Student: The target is a DUF3077 domain-containing protein from Gammaproteobacteria.

Target sequence: METEEAVNEHSGKPMTDETKTTPGVTYFYQGEGQTHPLFRIAEGIPCRSAREQASELMGYARDLSLTGLMDGDQQMLWASHYFAAMAKALLDDAELGLLR

Starting minibinder: EEEISLEEILEALFSGDFSKSKKDLKKAAELIKYIDEEVIEKIKNNKEFREFVELVLEFQEAVIDWLKNGDEESEEELKKKVKKFIEFLKKLKQ

Predicted starting complex, target first:
């Protein structure tokens, strides 16, 4: 039972894959003129899933940034920023989950 | 089709002054084109994924600020963030 720690870092950290979840303590995106962030990462997201979602969000952010820059569309650039902020928060919260 | 090297992107972005013209916005888009699906797929399993996302956020904020203000300070900040991001991408690509 305790021998699972012999599994390599690449794909085999059992505590990081299935049992570790986000603690839900990472807040992000400050409202205008506010000291309180608008959003928080939900508790209980499997850390592996949080990383996968962050990757997918960065794909969306990339596409929106490209179109926004090509068209000079600031709304698209801000939308892209929202997705990247979500990805960052997911990764930060997942990192904290792995430390527990 | 043909991938532009990071050095070519750096030279294109810094060979003249940035303006709010569509031409100069398209120069910044070349950096985004470099970050394709393959790069994102590679980085998601890399321990530097958080740093990558942070650099994207910094770049986005600098672009938006530059589009809003368009002054010398915002242009200089944008150049700084682009250079920082390109240096990161160079380490990733090898």

Tutor: Every structure and outcome here is a computed prediction, with nothing measured at the bench.

Student: Is the A29L, L67R mutant expected to keep, gain or lose binding?

Tutor: It is predicted to lose a great deal. In binder helix 2, Ala29 sits against target Leu69 and Met70; leucine also reaches Leu66, but binder Ala28 and Ile35 lose their contacts, perhaps through crowding. In helix 4, arginine trades Leu67's packing on target Gln74 for glancing touches. Either substitution could be responsible.

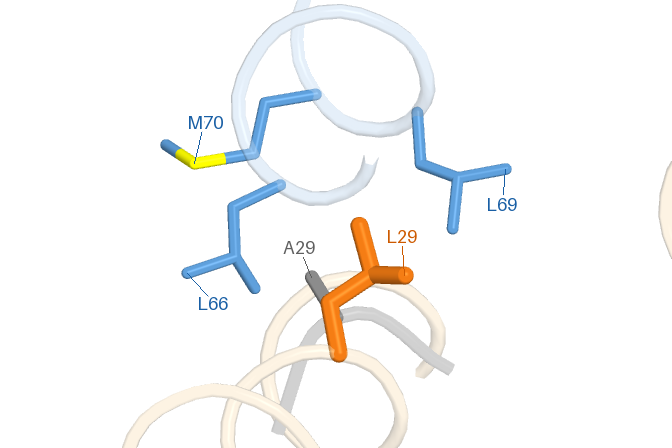
A29L beside target Leu66, Leu69 and Met70, with the old side chain gray, the new one orange and target residues blue. In every panel, a dashed line is a polar contact in that particular model; only those that persist from model to model count as bonds in the text.

Student: Does the binder do better with L57D and Q60E?

Tutor: No, it is predicted to do worse. In helix 4, Leu57 covers target His81, Ala84, Ala85 and Lys88, whereas aspartate only packs on Ala84 and hydrogen-bonds to His81. Glutamate keeps Gln60's bond to target Ser80 but drops the one to Ser65. Partly burying these charges is probably costly.

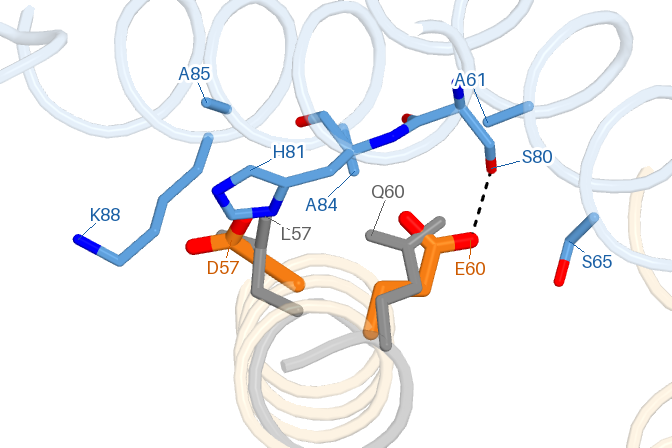
L57D and Q60E near target Ser65, Ser80, His81, Ala84 and Lys88.

Student: With F59L and L67P, is binding tightened or loosened?

Tutor: Greatly loosened, by the look of the prediction. Neither residue at binder position 59, in helix 4, steadily touches the target, and Pro67 only grazes target Gln74. Proline may distort the helix, and losing Phe59 may weaken the binder's core.

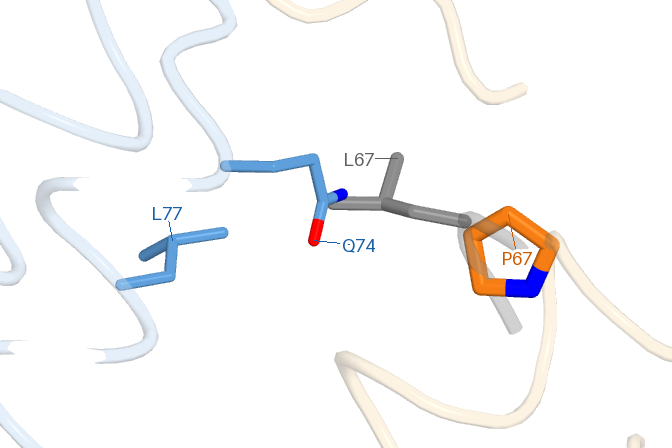
L67P near target Gln74 and Leu77.

Student: Is the R50K, Q60N mutant better, worse or the same?

Tutor: About the same in the prediction, so the starting design remains the current lead. In helix 4, lysine gives up Arg50's packing on target Leu91 and Glu95 but forms salt bridges with both Asp92 and Glu95. Asparagine preserves glutamine's hydrogen bonds to target Ser65 and Ser80. The chemistry changes little.

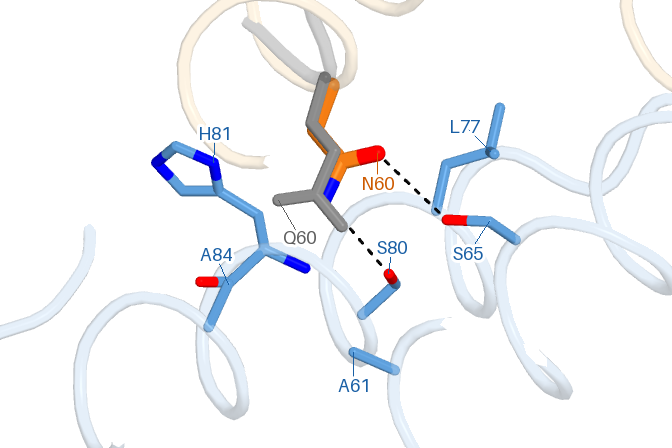
Q60N near target Ser65, Ser80 and His81.

Student: Do L57I and Q60N make the binder less effective?

Tutor: Yes, less effective, as modelled. Binder Asn60 again keeps its bonds, but Ile57 loses leucine's contact with target His81 and Ala85, and binder Glu61 stops hydrogen-bonding to His81. Since Q60N was tolerated alongside R50K, the branched isoleucine is the likelier cause.

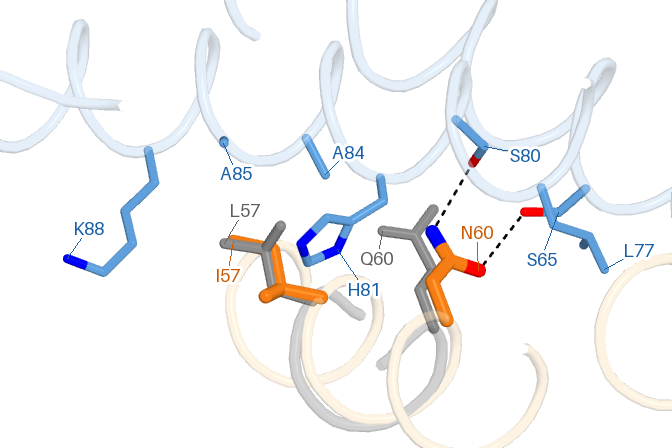
L57I and Q60N near target Ser65, Ser80, His81, Ala84 and Ala85.

Student: Is the I40S, F52V mutant worse than the current lead?

Tutor: Yes, it is predicted to be far worse. Binder Ile40 in helix 3 and Phe52 in helix 4 only brush the target around Met58, and their replacements make no steady contact. Such light contacts hardly explain the drop; these hydrophobic residues may hold the binder's helices together.

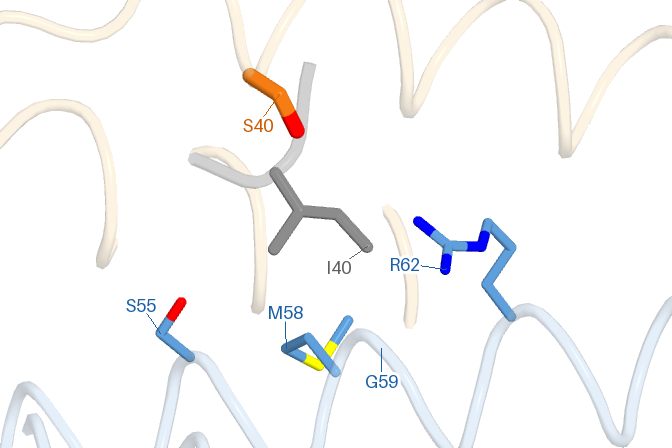
I40S near target Ser55, Met58, Gly59 and Arg62.

Student: What is expected of K33F with V53Y?

Tutor: A large predicted loss of binding. Binder Lys33, in helix 2, packs on target Leu66 and bonds to Arg62 through the backbone. Val53, in helix 4, nestles among target Met58, Ala87, Lys88 and Leu91. The mutant cannot be placed reliably, so it is only a guess that tyrosine overfills that space.

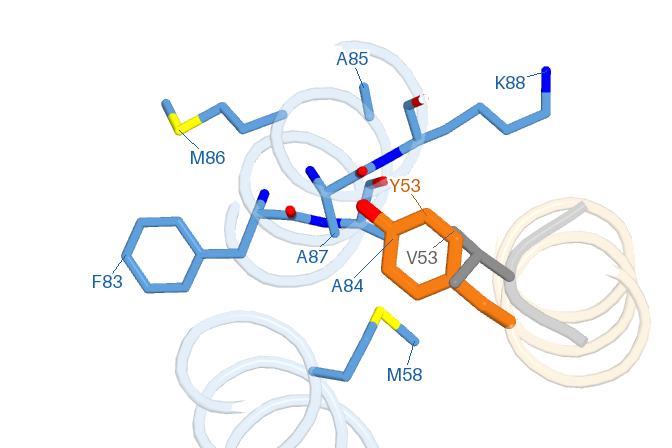
V53Y laid onto the earlier design's pose, near target Met58, Ala87 and Lys88.

Student: Does the binder bind better with D36Q and F49K?

Tutor: No, far worse by prediction, and its position on the target is uncertain. Binder Asp36, in a loop, only skims target Arg62, but Phe49 in helix 4 covers target Ala54, Ser55, Met58 and Leu91. A charged lysine plausibly suits that mostly nonpolar patch poorly, though D36Q may contribute.

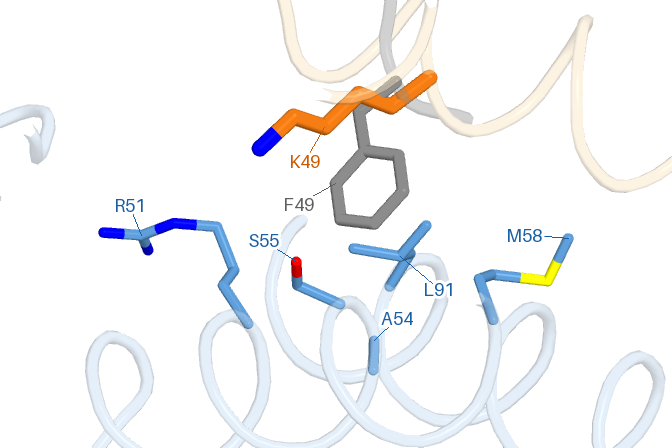
F49K near target Ala54, Ser55, Met58 and Leu91.

Student: Do I32F and R50K tighten or loosen binding?

Tutor: They are predicted to tighten it, and both are carried into the current lead. In helix 2, phenylalanine keeps Ile32's contacts with target Arg62, Ser65 and Leu66 and extends to Leu69, which binder Ala28 releases. Lys50 again pairs with target Asp92 and Glu95. R50K made little difference alongside Q60N, so the ring's wider hydrophobic coverage probably explains the gain.

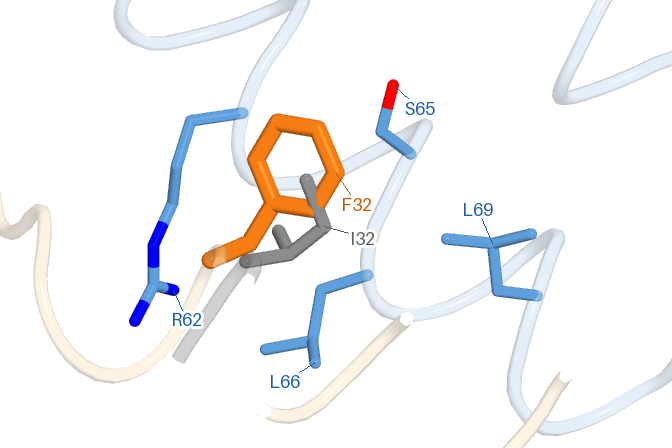
I32F beside target Arg62, Ser65, Leu66 and Leu69.

Student: How does the K22F, I40V mutant compare with the current lead?

Tutor: It is predicted to be far worse. In helix 2, Lys22 grazes target Asp71, while phenylalanine rests on Gly72. Binder Ile40 now packs on target Ser55 and Met58, but valine scarcely reaches Ser55, and binder Lys44 loses its salt bridge to target Glu52. As with serine, a smaller residue at 40 may leave helix 3 poorly seated.

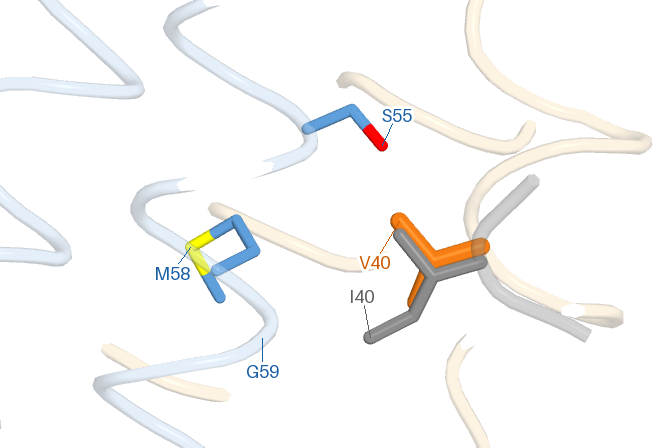
I40V near target Ser55, Met58 and Gly59.

Student: Do F49V and E61V render the binder less effective?

Tutor: Yes, according to the prediction. Binder Val49 makes no steady contact with the patch that phenylalanine covered. Further along helix 4, Val61 cannot replace Glu61's hydrogen bond to target His81. Binder Ile43 picks up target Ala54 and Ser55, apparently without making up the loss.

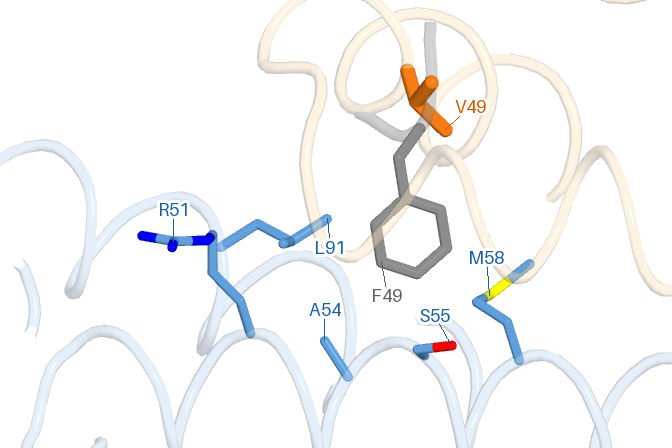
F49V near target Ala54, Ser55, Met58 and Leu91.

Student: Is the K44L, F49V mutant worse than the current lead?

Tutor: Yes, far worse, as computed. Binder Val49 retains only target Leu91. In helix 3, Leu44 still touches target Ser55 and gains a backbone bond to Arg51, but cannot form lysine's salt bridge to Glu52. Losing that charge pair may compound the loss of the ring.

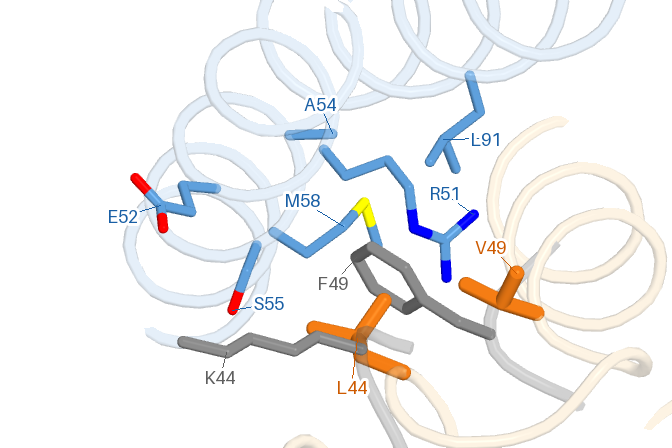
F49V and K44L near target Arg51, Glu52, Ser55, Met58 and Leu91.

Student: Would F49L with L67I keep, gain or lose binding?

Tutor: It is predicted to lose binding. Binder Leu49 also holds only target Leu91, the Lys44 salt bridge disappears, and Ile67 just brushes target Gln74 and Leu77. Hydrophobicity alone seems insufficient at 49, although every replacement there has come with another substitution.

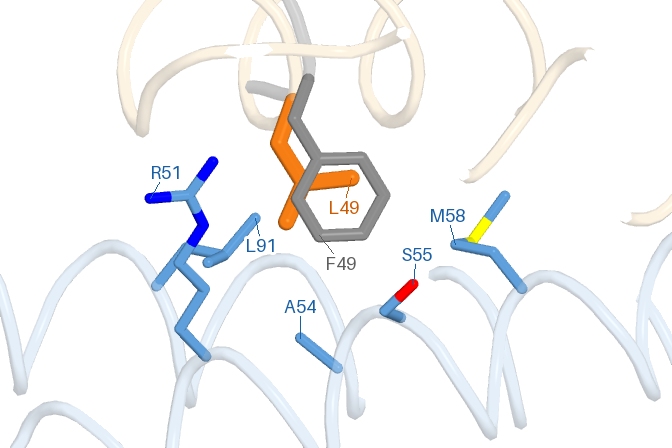
F49L near target Ala54, Ser55, Met58 and Leu91.

Student: Does the binder bind better with Q60H and I64F?

Tutor: Yes, it is predicted to bind better, and both join the current lead. Histidine keeps Gln60's hydrogen bonds to target Ser65 and Ser80 and adds one to His81. One turn along helix 4, Ile64 packs on target Trp78, whereas phenylalanine spans Leu77, Trp78 and His81. A polar ring seems to suit the serines and a nonpolar ring the neighboring surface, but their shares cannot be separated.

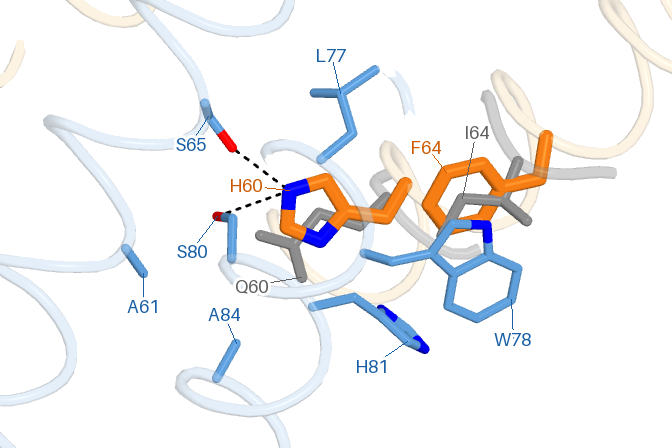
Q60H and I64F near target Ser65, Leu77, Trp78, Ser80 and His81.

Student: With L57I and L67K, is binding tightened or loosened?

Tutor: Seemingly neither, in the prediction, so the current lead stands. Binder Ile57 loses target Ala85 but this time keeps His81, which may be why it is tolerated here. Lys67 gives up target Gln74, suggesting that this contact is dispensable and that the earlier losses involving position 67 had other causes.

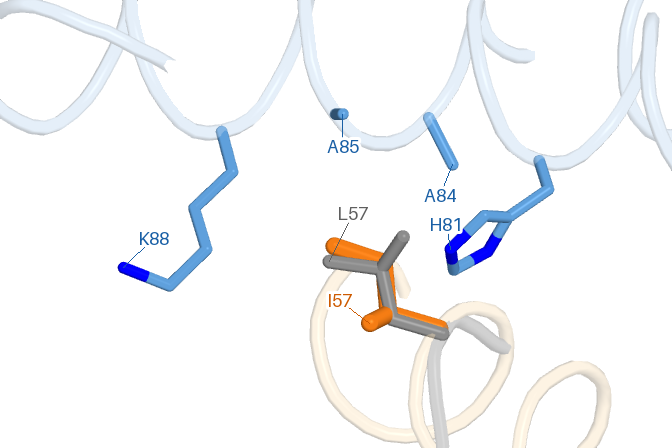
L57I near target His81, Ala84, Ala85 and Lys88.

Student: Is the F32Y, F64H mutant better, worse or the same?

Tutor: Far worse, as modelled. Binder Tyr32 keeps phenylalanine's contacts. His64 still touches target Leu77 and Trp78 but loses His81, and binder His60 loses its bond to that same residue. The contacts change modestly for such a drop; putting polar groups against nonpolar surfaces may account for the rest.

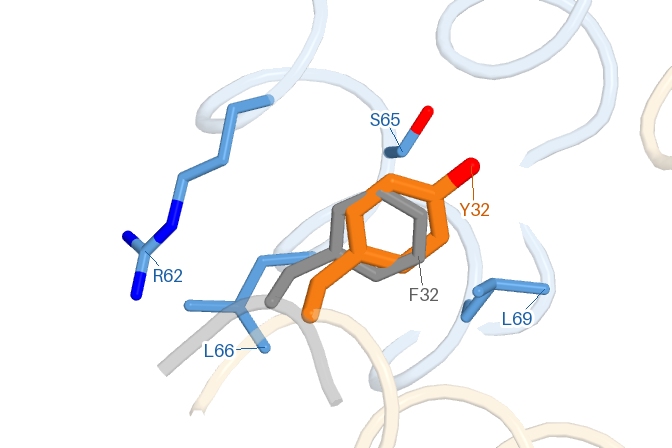
F32Y beside target Arg62, Ser65, Leu66 and Leu69.

Student: Do D36V and V56A make the binder less effective?

Tutor: Yes, it is predicted to be much less effective, and no reliable placement emerges. Binder Val56, in helix 4, packs on target Met58, so alanine may leave a gap. Asp36 only skims target Arg62 but might shape its loop. Either could matter.

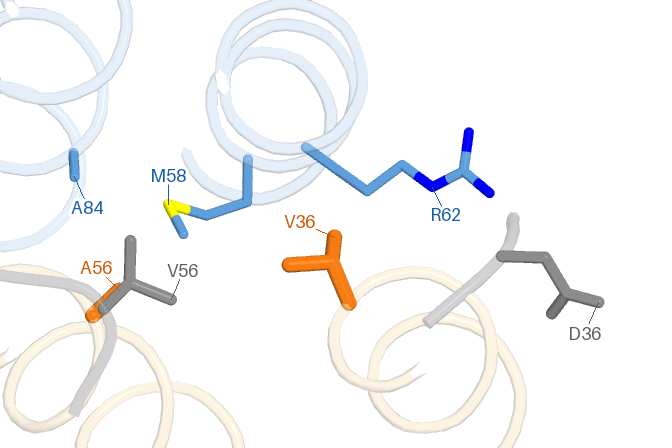
D36V and V56A laid onto the earlier design's pose, near target Met58, Arg62 and Ala84.

Student: Which design is best overall?

Tutor: The one carrying I32F, R50K, Q60H and I64F. It is predicted to bind far better than the start, with a confidently modelled interface.

Final sequence: EEEISLEEILEALFSGDFSKSKKDLKKAAELFKYIDEEVIEKIKNNKEFKEFVELVLEFHEAVFDWLKNGDEESEEELKKKVKKFIEFLKKLKQ

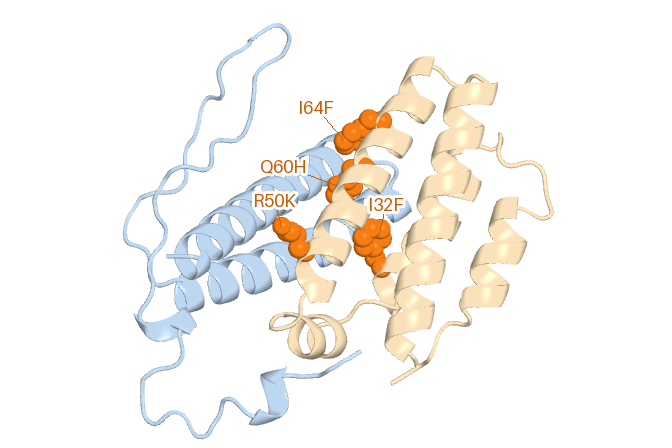
The final complex, with the target pale blue, the binder pale orange and side chains that differ from the start as orange spheres.

Student: What does this target want from a binder?

Tutor: The predictions favor broad hydrophobic coverage of its helices: binder Phe32 on target Leu66 and Leu69, Phe49 on Met58 and Leu91, and Phe64 on Leu77, Trp78 and His81. Between these, they favor compact Ala29, Val53 and Val56, leucine or sometimes isoleucine at 57, and keeping Ile40 and Phe52 around target Met58.

Polar residues are favored where they have partners: binder His60 with target Ser65, Ser80 and His81, Lys44 with Glu52, and a positive charge at 50 with Asp92.

With the caution that substitutions came in pairs, the predictions argue against shrinking 40, 49, 52 or 56, enlarging 29 or 53, more polar rings at 32 and 64, acidic residues at 57 and 60, replacing Asp36, and proline in helix 4.